Fitting a two-helix minibinder to an ESAT-6-like protein

A long, mostly helical surface poses an awkward chemical problem: a binder has to cover exposed hydrocarbon side chains while accommodating the polar and charged ones among them. The target here was an ESAT-6-like protein from Streptomyces, and the starting design was a 64-residue minibinder with two helices. All structures and binding changes below are computational predictions, not observations.

Target sequence: MEITYSGVVEASNQVKTTANTIKEQLDSLNRRVEAVVATWDGETRRAFHDRHAGWQLKVDHMHQTLLKISTKLMEATDGYQANDLAQSRRFHG

Starting binder: MSIKELIKLLKKVRVNIKELAKQQKEIIIEALDKAGSSKKTKSKIINLHDDVMSEVMESVEKLL

Co-folded model of the target and the binder:
């Protein structure tokens, strides 16, 4: 039983860790983009922000979706047979 | 400061995210195989991953 827990938990954690890494790289990129755009003036800056307005929402949606996939991995690996930690800390929204 | 430096950074991030997405997909596939998941379950999860990563990559491409 513990070996099966280890395999499932490891895969789920790796997906979460990679999702966080992707988000951090996109957040860092966004900060650098904003720093460059801040030196632009007038309508060019405004037009960029209009086109860029959905960036953070898309990054957040990607991050949430990847975390959901991590949860689905545990469900696909046999639901509750491999994991009987009946914990209230289960993700509940 | 330089637009050329920004474009170079965007291209580097694009490559990095693409590589990370590929690695993550392989981790997901391997885990689902070890769990004995059905073809339908594997396809649904892989499609969800691919769809959201395509969406992010398009947003990066728009900045180039």

At each step, a script mutated the best design so far, called the parent. Mutations always refer to the binder.

Versus the starting design, I28E was predicted to bind worse. In the first helix, I28 had rested against the target's I69 and L73, while the glutamate variant could not be placed with confidence. A carboxylate is costly to strip of water and probably suited this greasy patch poorly. The parent stayed.

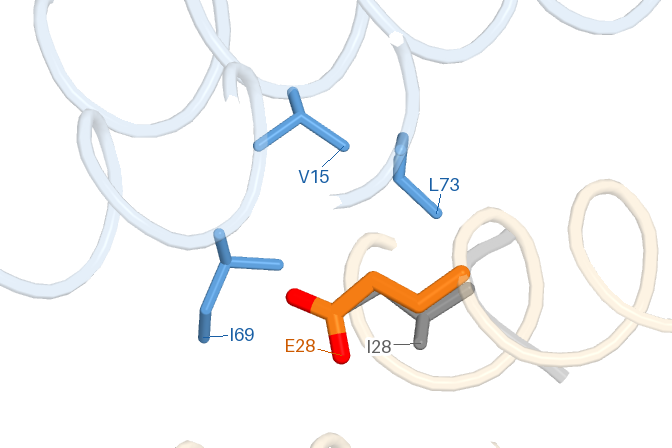
I28E near target V15, I69 and L73, with the old side chain gray, the new one orange and target residues blue. Dashes in these pictures mark polar contacts in a single prediction; some don't hold up in repeat predictions, and the text doesn't count them.

The S59M variant showed greatly improved predicted binding and became the parent. In the second helix, serine had touched target W55 and hydrogen-bonded to K58. Methionine gave up that bond but lay against both residues and reached L26. Its long, nonpolar side chain presumably filled space that serine left open, outweighing contacts lost by binder M53 and V60.

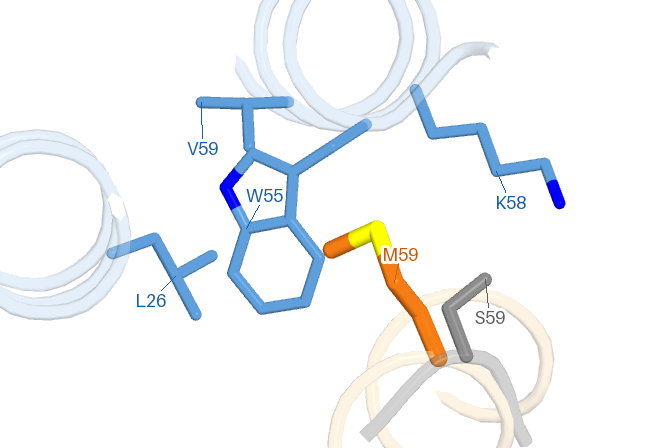
S59M with target L26, W55, K58 and V59.

The L6W/I28L change hurt predicted binding badly and was dropped. In the first helix, L6 had sat on target V33 and V36, and I28 on V15 and I69. The variant had no reliable pose. Both replacements were hydrophobic, so size or shape may have mattered, but neither could be blamed individually.

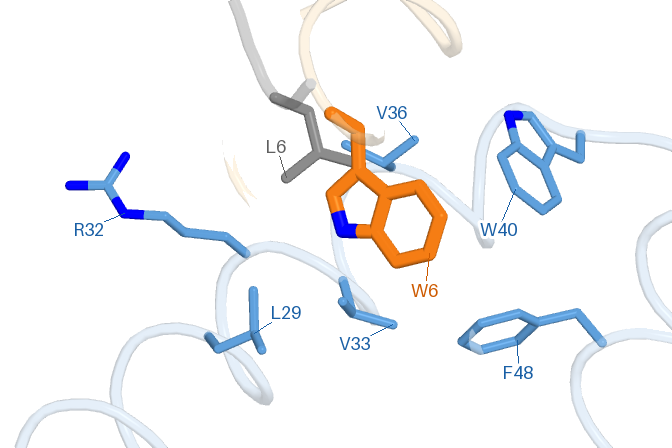
L6W among target L29, R32, V33, V36, W40 and F48.

For N16D/A31M, the predicted outcome was a large loss of affinity. Binder N16 had grazed target Q25, and A31 had grazed V8, A11 and L73. In the variant, D16 had no lasting contact and M31 lay on distant W40, A47 and F48. These contacts belonged to a different pose, hinting that the original fit had been disrupted. The pair was discarded.

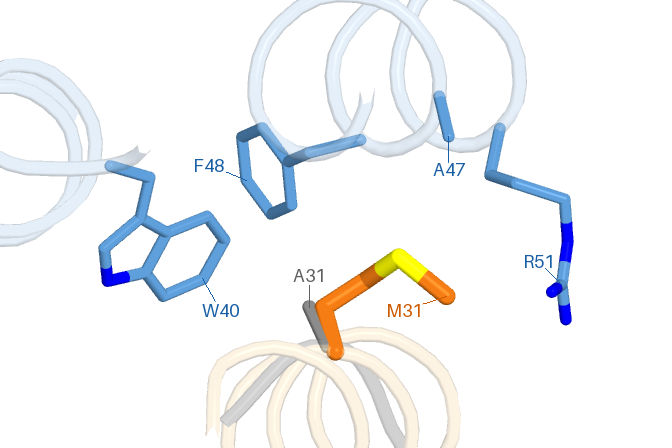
A31M with target W40, A47, F48 and R51, the old binder overlaid on the new pose.

Versus the parent, I27H was expected to bind worse, and it was not kept. Isoleucine in the first helix had covered target A11 and Q14, whereas histidine held only Q14. The flat, polar ring was probably a poorer partner for alanine's methyl group.

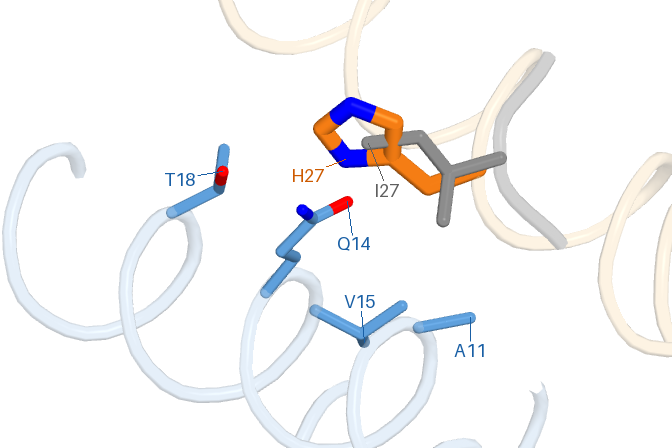
I27H beside target A11, Q14, V15 and T18.

The L6P/L20E variant showed sharply reduced predicted binding and was rejected. P6 kept the leucine's contacts with target V33 and V36 and added W40, while E20 kept I22 but lost T18. Binder I28 and I45 both left target I69. Proline can distort a helix and glutamate brings charge to a nonpolar contact, so either could have been responsible.

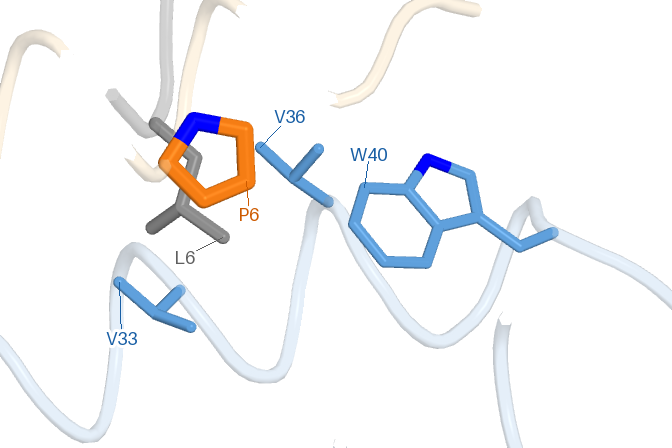
L6P with target V33, V36 and W40, the old binder overlaid on the new pose.

The T41Y/L48M change helped predicted binding greatly, and both mutations were carried forward. In the second helix, T41 had made no consistent contact, while tyrosine brushed target K72. Leucine 48 had covered T65 and I69, while methionine covered K68, I69 and K72, plausibly suiting the lysines' hydrocarbon stems. Binder Q24 also gained a hydrogen bond to the backbone of target V15. The credit could not be divided between the mutations.

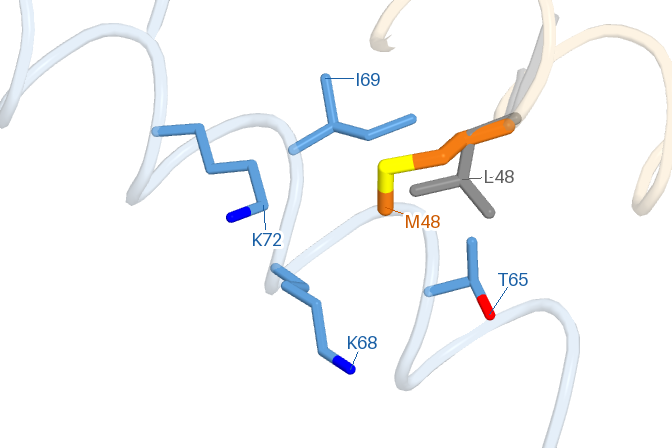
L48M with target T65, K68, I69 and K72.

For N16H, the predicted outcome was a loss of affinity, so asparagine stayed. It had only skimmed target Q25, whereas histidine pressed against that residue and hydrogen-bonded to it. Binder A35 also gained contact with target A76. These added contacts did not explain the loss.

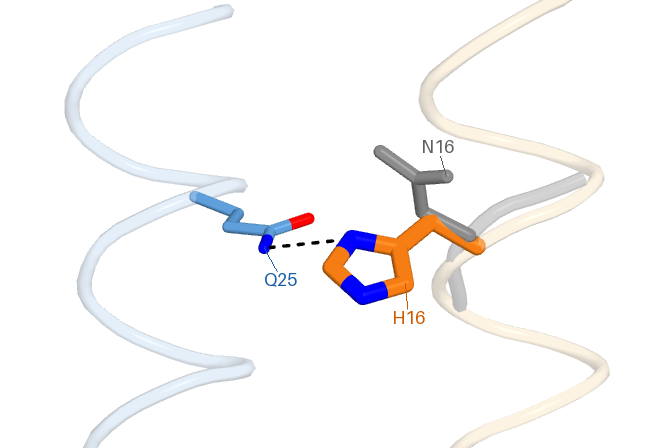
N16H beside target Q25.

Versus the parent, I28V/H49W was predicted to bind far worse and was dropped. Valine touched target L73 in place of V15 and I69. In the second helix, tryptophan extended histidine's I69 contact to V15 and L66. Meanwhile, binder L20 lost target T18 and I22, and Q24 lost its hydrogen bond. The bulky ring may have displaced the first helix, though the shorter valine could also have contributed.

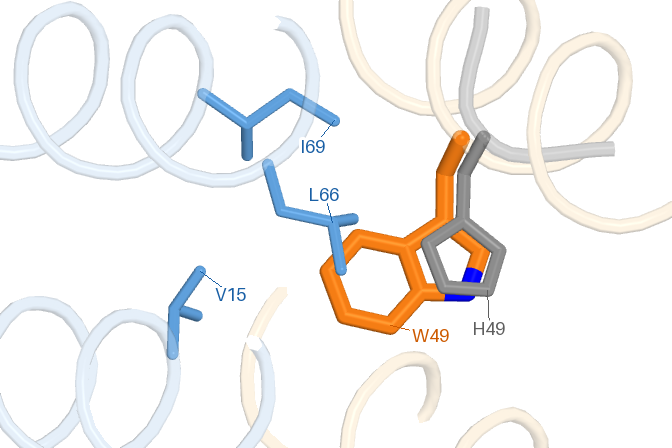
H49W with target V15, L66 and I69.

The A31I/V60I variant showed much weaker predicted binding and was not kept. Isoleucine 31 added target A11 to alanine's L73 contact. Isoleucine 60 settled on L26, where valine had only brushed L26 and W55. The contacts offered no clear cause, although added bulk at a close approach between helices can push them apart.

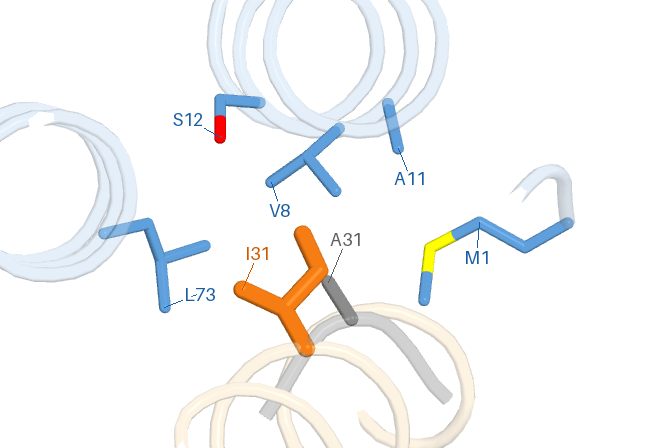
A31I among target M1, V8, A11, S12 and L73.

The K34M/M48A change hurt predicted binding severely, leaving the parent in place. Lysine 34 had grazed target T4, and methionine there covered T4, G7 and V8. Alanine 48, however, gave up K68, I69 and K72 and hardly reached T65. Emptying that site seemed the likelier cause, although it was not tested alone.

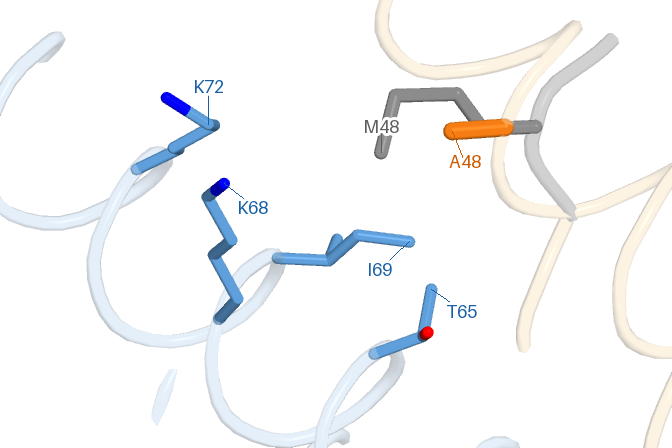
M48A with target T65, K68, I69 and K72.

For A35D/I45W, the predicted outcome was a large drop in affinity, and the pair was rejected. Binder A35 had skimmed target T4, V8 and A76, and I45 had rested on I69 and K72. The pose changed, leaving D35 near W40 and W45 on R32, V33 and V36. The new charge, the new bulk or both may have been incompatible with the old arrangement.

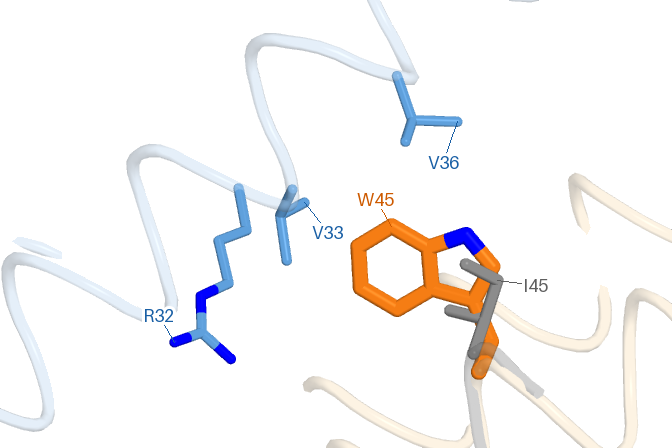
I45W with target R32, V33 and V36, the old binder overlaid on the new pose.

Versus the parent, L10F/Y41E was computed to bind much worse and was discarded. Phenylalanine in the first helix added target V33 and W55 to leucine's L29 contact. Glutamate, like tyrosine, only brushed K72 despite its opposite charge. Binder Q24 and K62 lost hydrogen bonds and H49 left target I69, suggesting that the pair disturbed the wider fit.

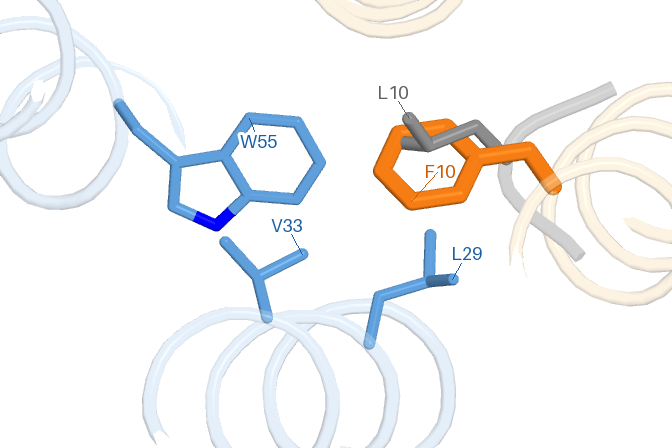
L10F with target L29, V33 and W55.

The Y41Q/V52I variant showed greatly reduced predicted binding and was also dropped. Glutamine grazed target A76 instead of K72, while isoleucine in the second helix kept valine's partners, H61, M62 and T65. Binder Q24 and E55 lost hydrogen bonds, and A31 left target L73. Either the missing aromatic ring or crowding at position 52 could have unsettled the interface.

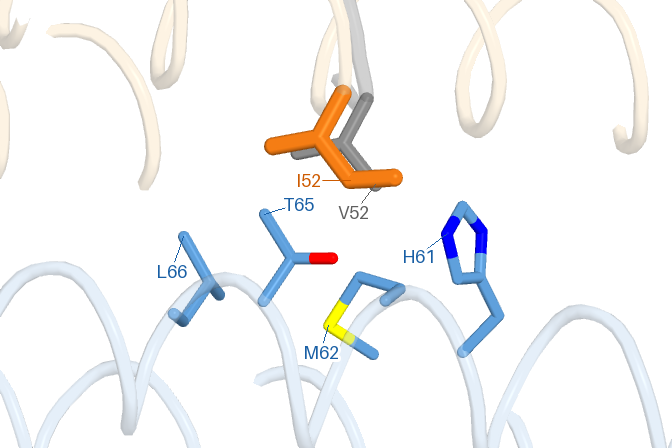
V52I with target H61, M62, T65 and L66.

The M48W change hurt predicted binding, so methionine remained. Tryptophan kept target K68 and I69 but exchanged K72 for T65. Binder Q24 lost its hydrogen bond and H49 lost target I69. Taken with the leucine and alanine variants, this suggested a preference for a long, flexible side chain here.

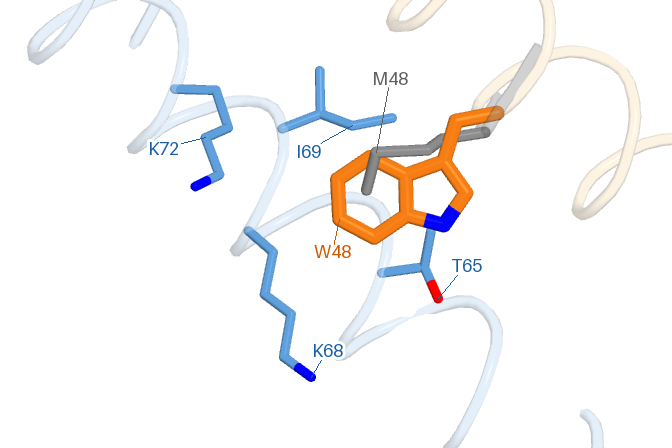
M48W with target T65, K68, I69 and K72.

For L10I/V60I, the predicted outcome was a gain of affinity, making this the new parent. Isoleucine 10 touched target L29 more lightly than leucine had, and binder L63 gained contact with it. Isoleucine 60 firmed up valine's faint contact with target L26, which binder M59 relinquished. The nonpolar side chains seemed to have repacked together. V60I had fared badly alongside A31I, so its effect could not be judged apart from its partner.

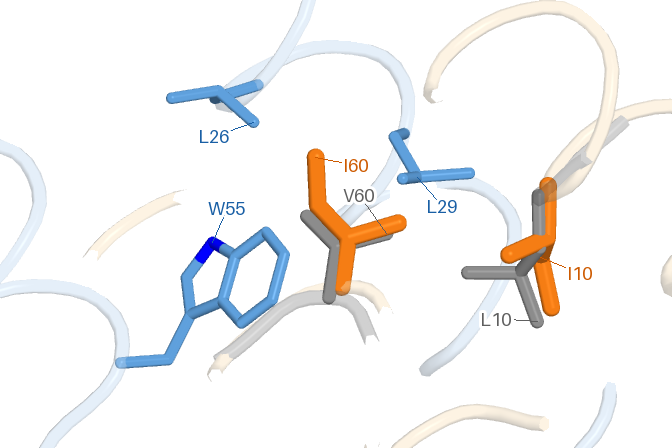
V60I and L10I with target L26, L29 and W55.

Versus the parent, L20F/V52A was predicted to bind worse and was not kept. Phenylalanine added target T21 to leucine's T18 and I22, while alanine kept M62 and T65 but lost H61. Binder I17 left target Q25 and L26, and Q24 lost its hydrogen bond. Gains by binder L6 and N16 apparently did not compensate for enlarging one side chain and shrinking the other.

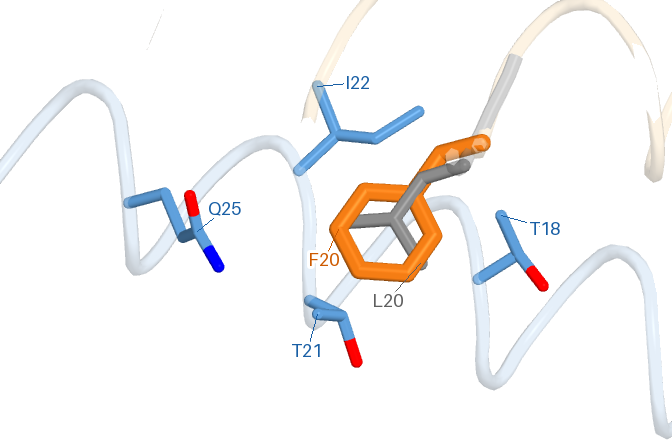
L20F with target T18, T21, I22 and Q25.

The I45L variant showed essentially unchanged predicted binding, and the parent stayed. Leucine kept target K72 but lost I69, and binder I3 lost target W40. A nonpolar side chain of the same size appeared to be tolerated here.

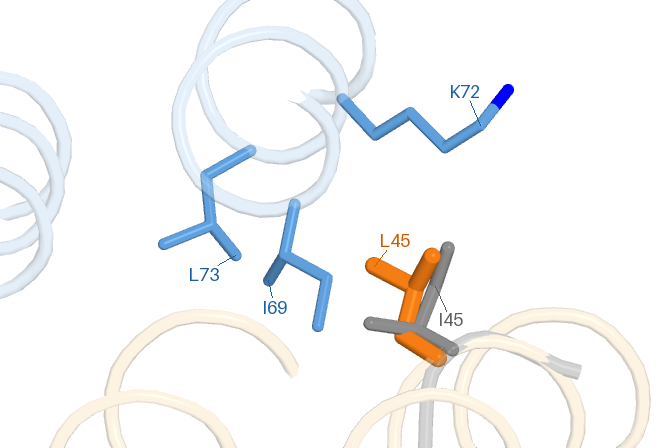
I45L with target I69, K72 and L73.

The best design overall was therefore the one carrying L10I/T41Y/L48M/S59M/V60I. It was predicted to bind far better than the start, with a confidently modelled interface in which binder Y41 hydrogen-bonded to the backbone of target K72.

Final binder: MSIKELIKLIKKVRVNIKELAKQQKEIIIEALDKAGSSKKYKSKIINMHDDVMSEVMEMIEKLL

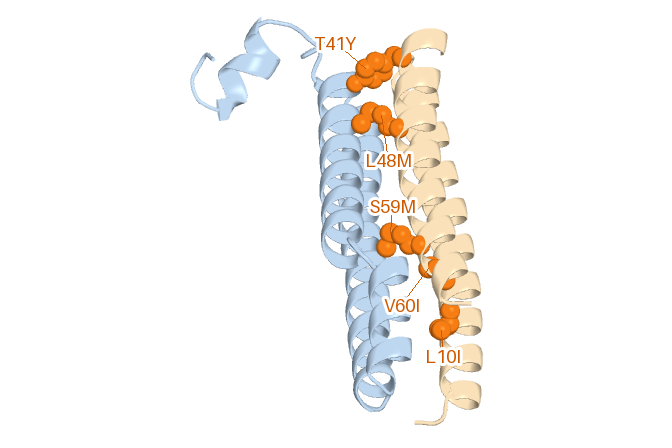
The final complex, with the target pale blue, the binder pale orange and side chains changed from the start as orange spheres.

For this target, the predictions favored a long, closely fitted strip of mostly aliphatic side chains. On the binder's first helix, L6, L9 and V13 covered the target from L29 to V36, I17 and L20 covered I22 and its neighbors, and I27, I28 and L32 covered A11, V15, I69 and L73. On the second, I45, V52, V56 and L63 continued the strip. Methionine at 59, against target W55 and K58, was the clearest single improvement. Methionine at 48 and tyrosine at 41 were favored as a pair near target K72, as were isoleucines at 10 and 60 near L29 and L26. Binder Q24 supplied a hydrogen bond to the target backbone that several weaker variants lacked.

The predictions argued against charge at binder position 28, histidine at 16 or 27, and tryptophan at 48. Less directly, since these came in pairs, they disfavored enlarging A31, shrinking M48, resizing V52, or putting proline or large rings into the aliphatic strip. Extra contacts at one position often accompanied a worse prediction, so the side chains to favor are those that fill a gap while preserving the fit along both helices.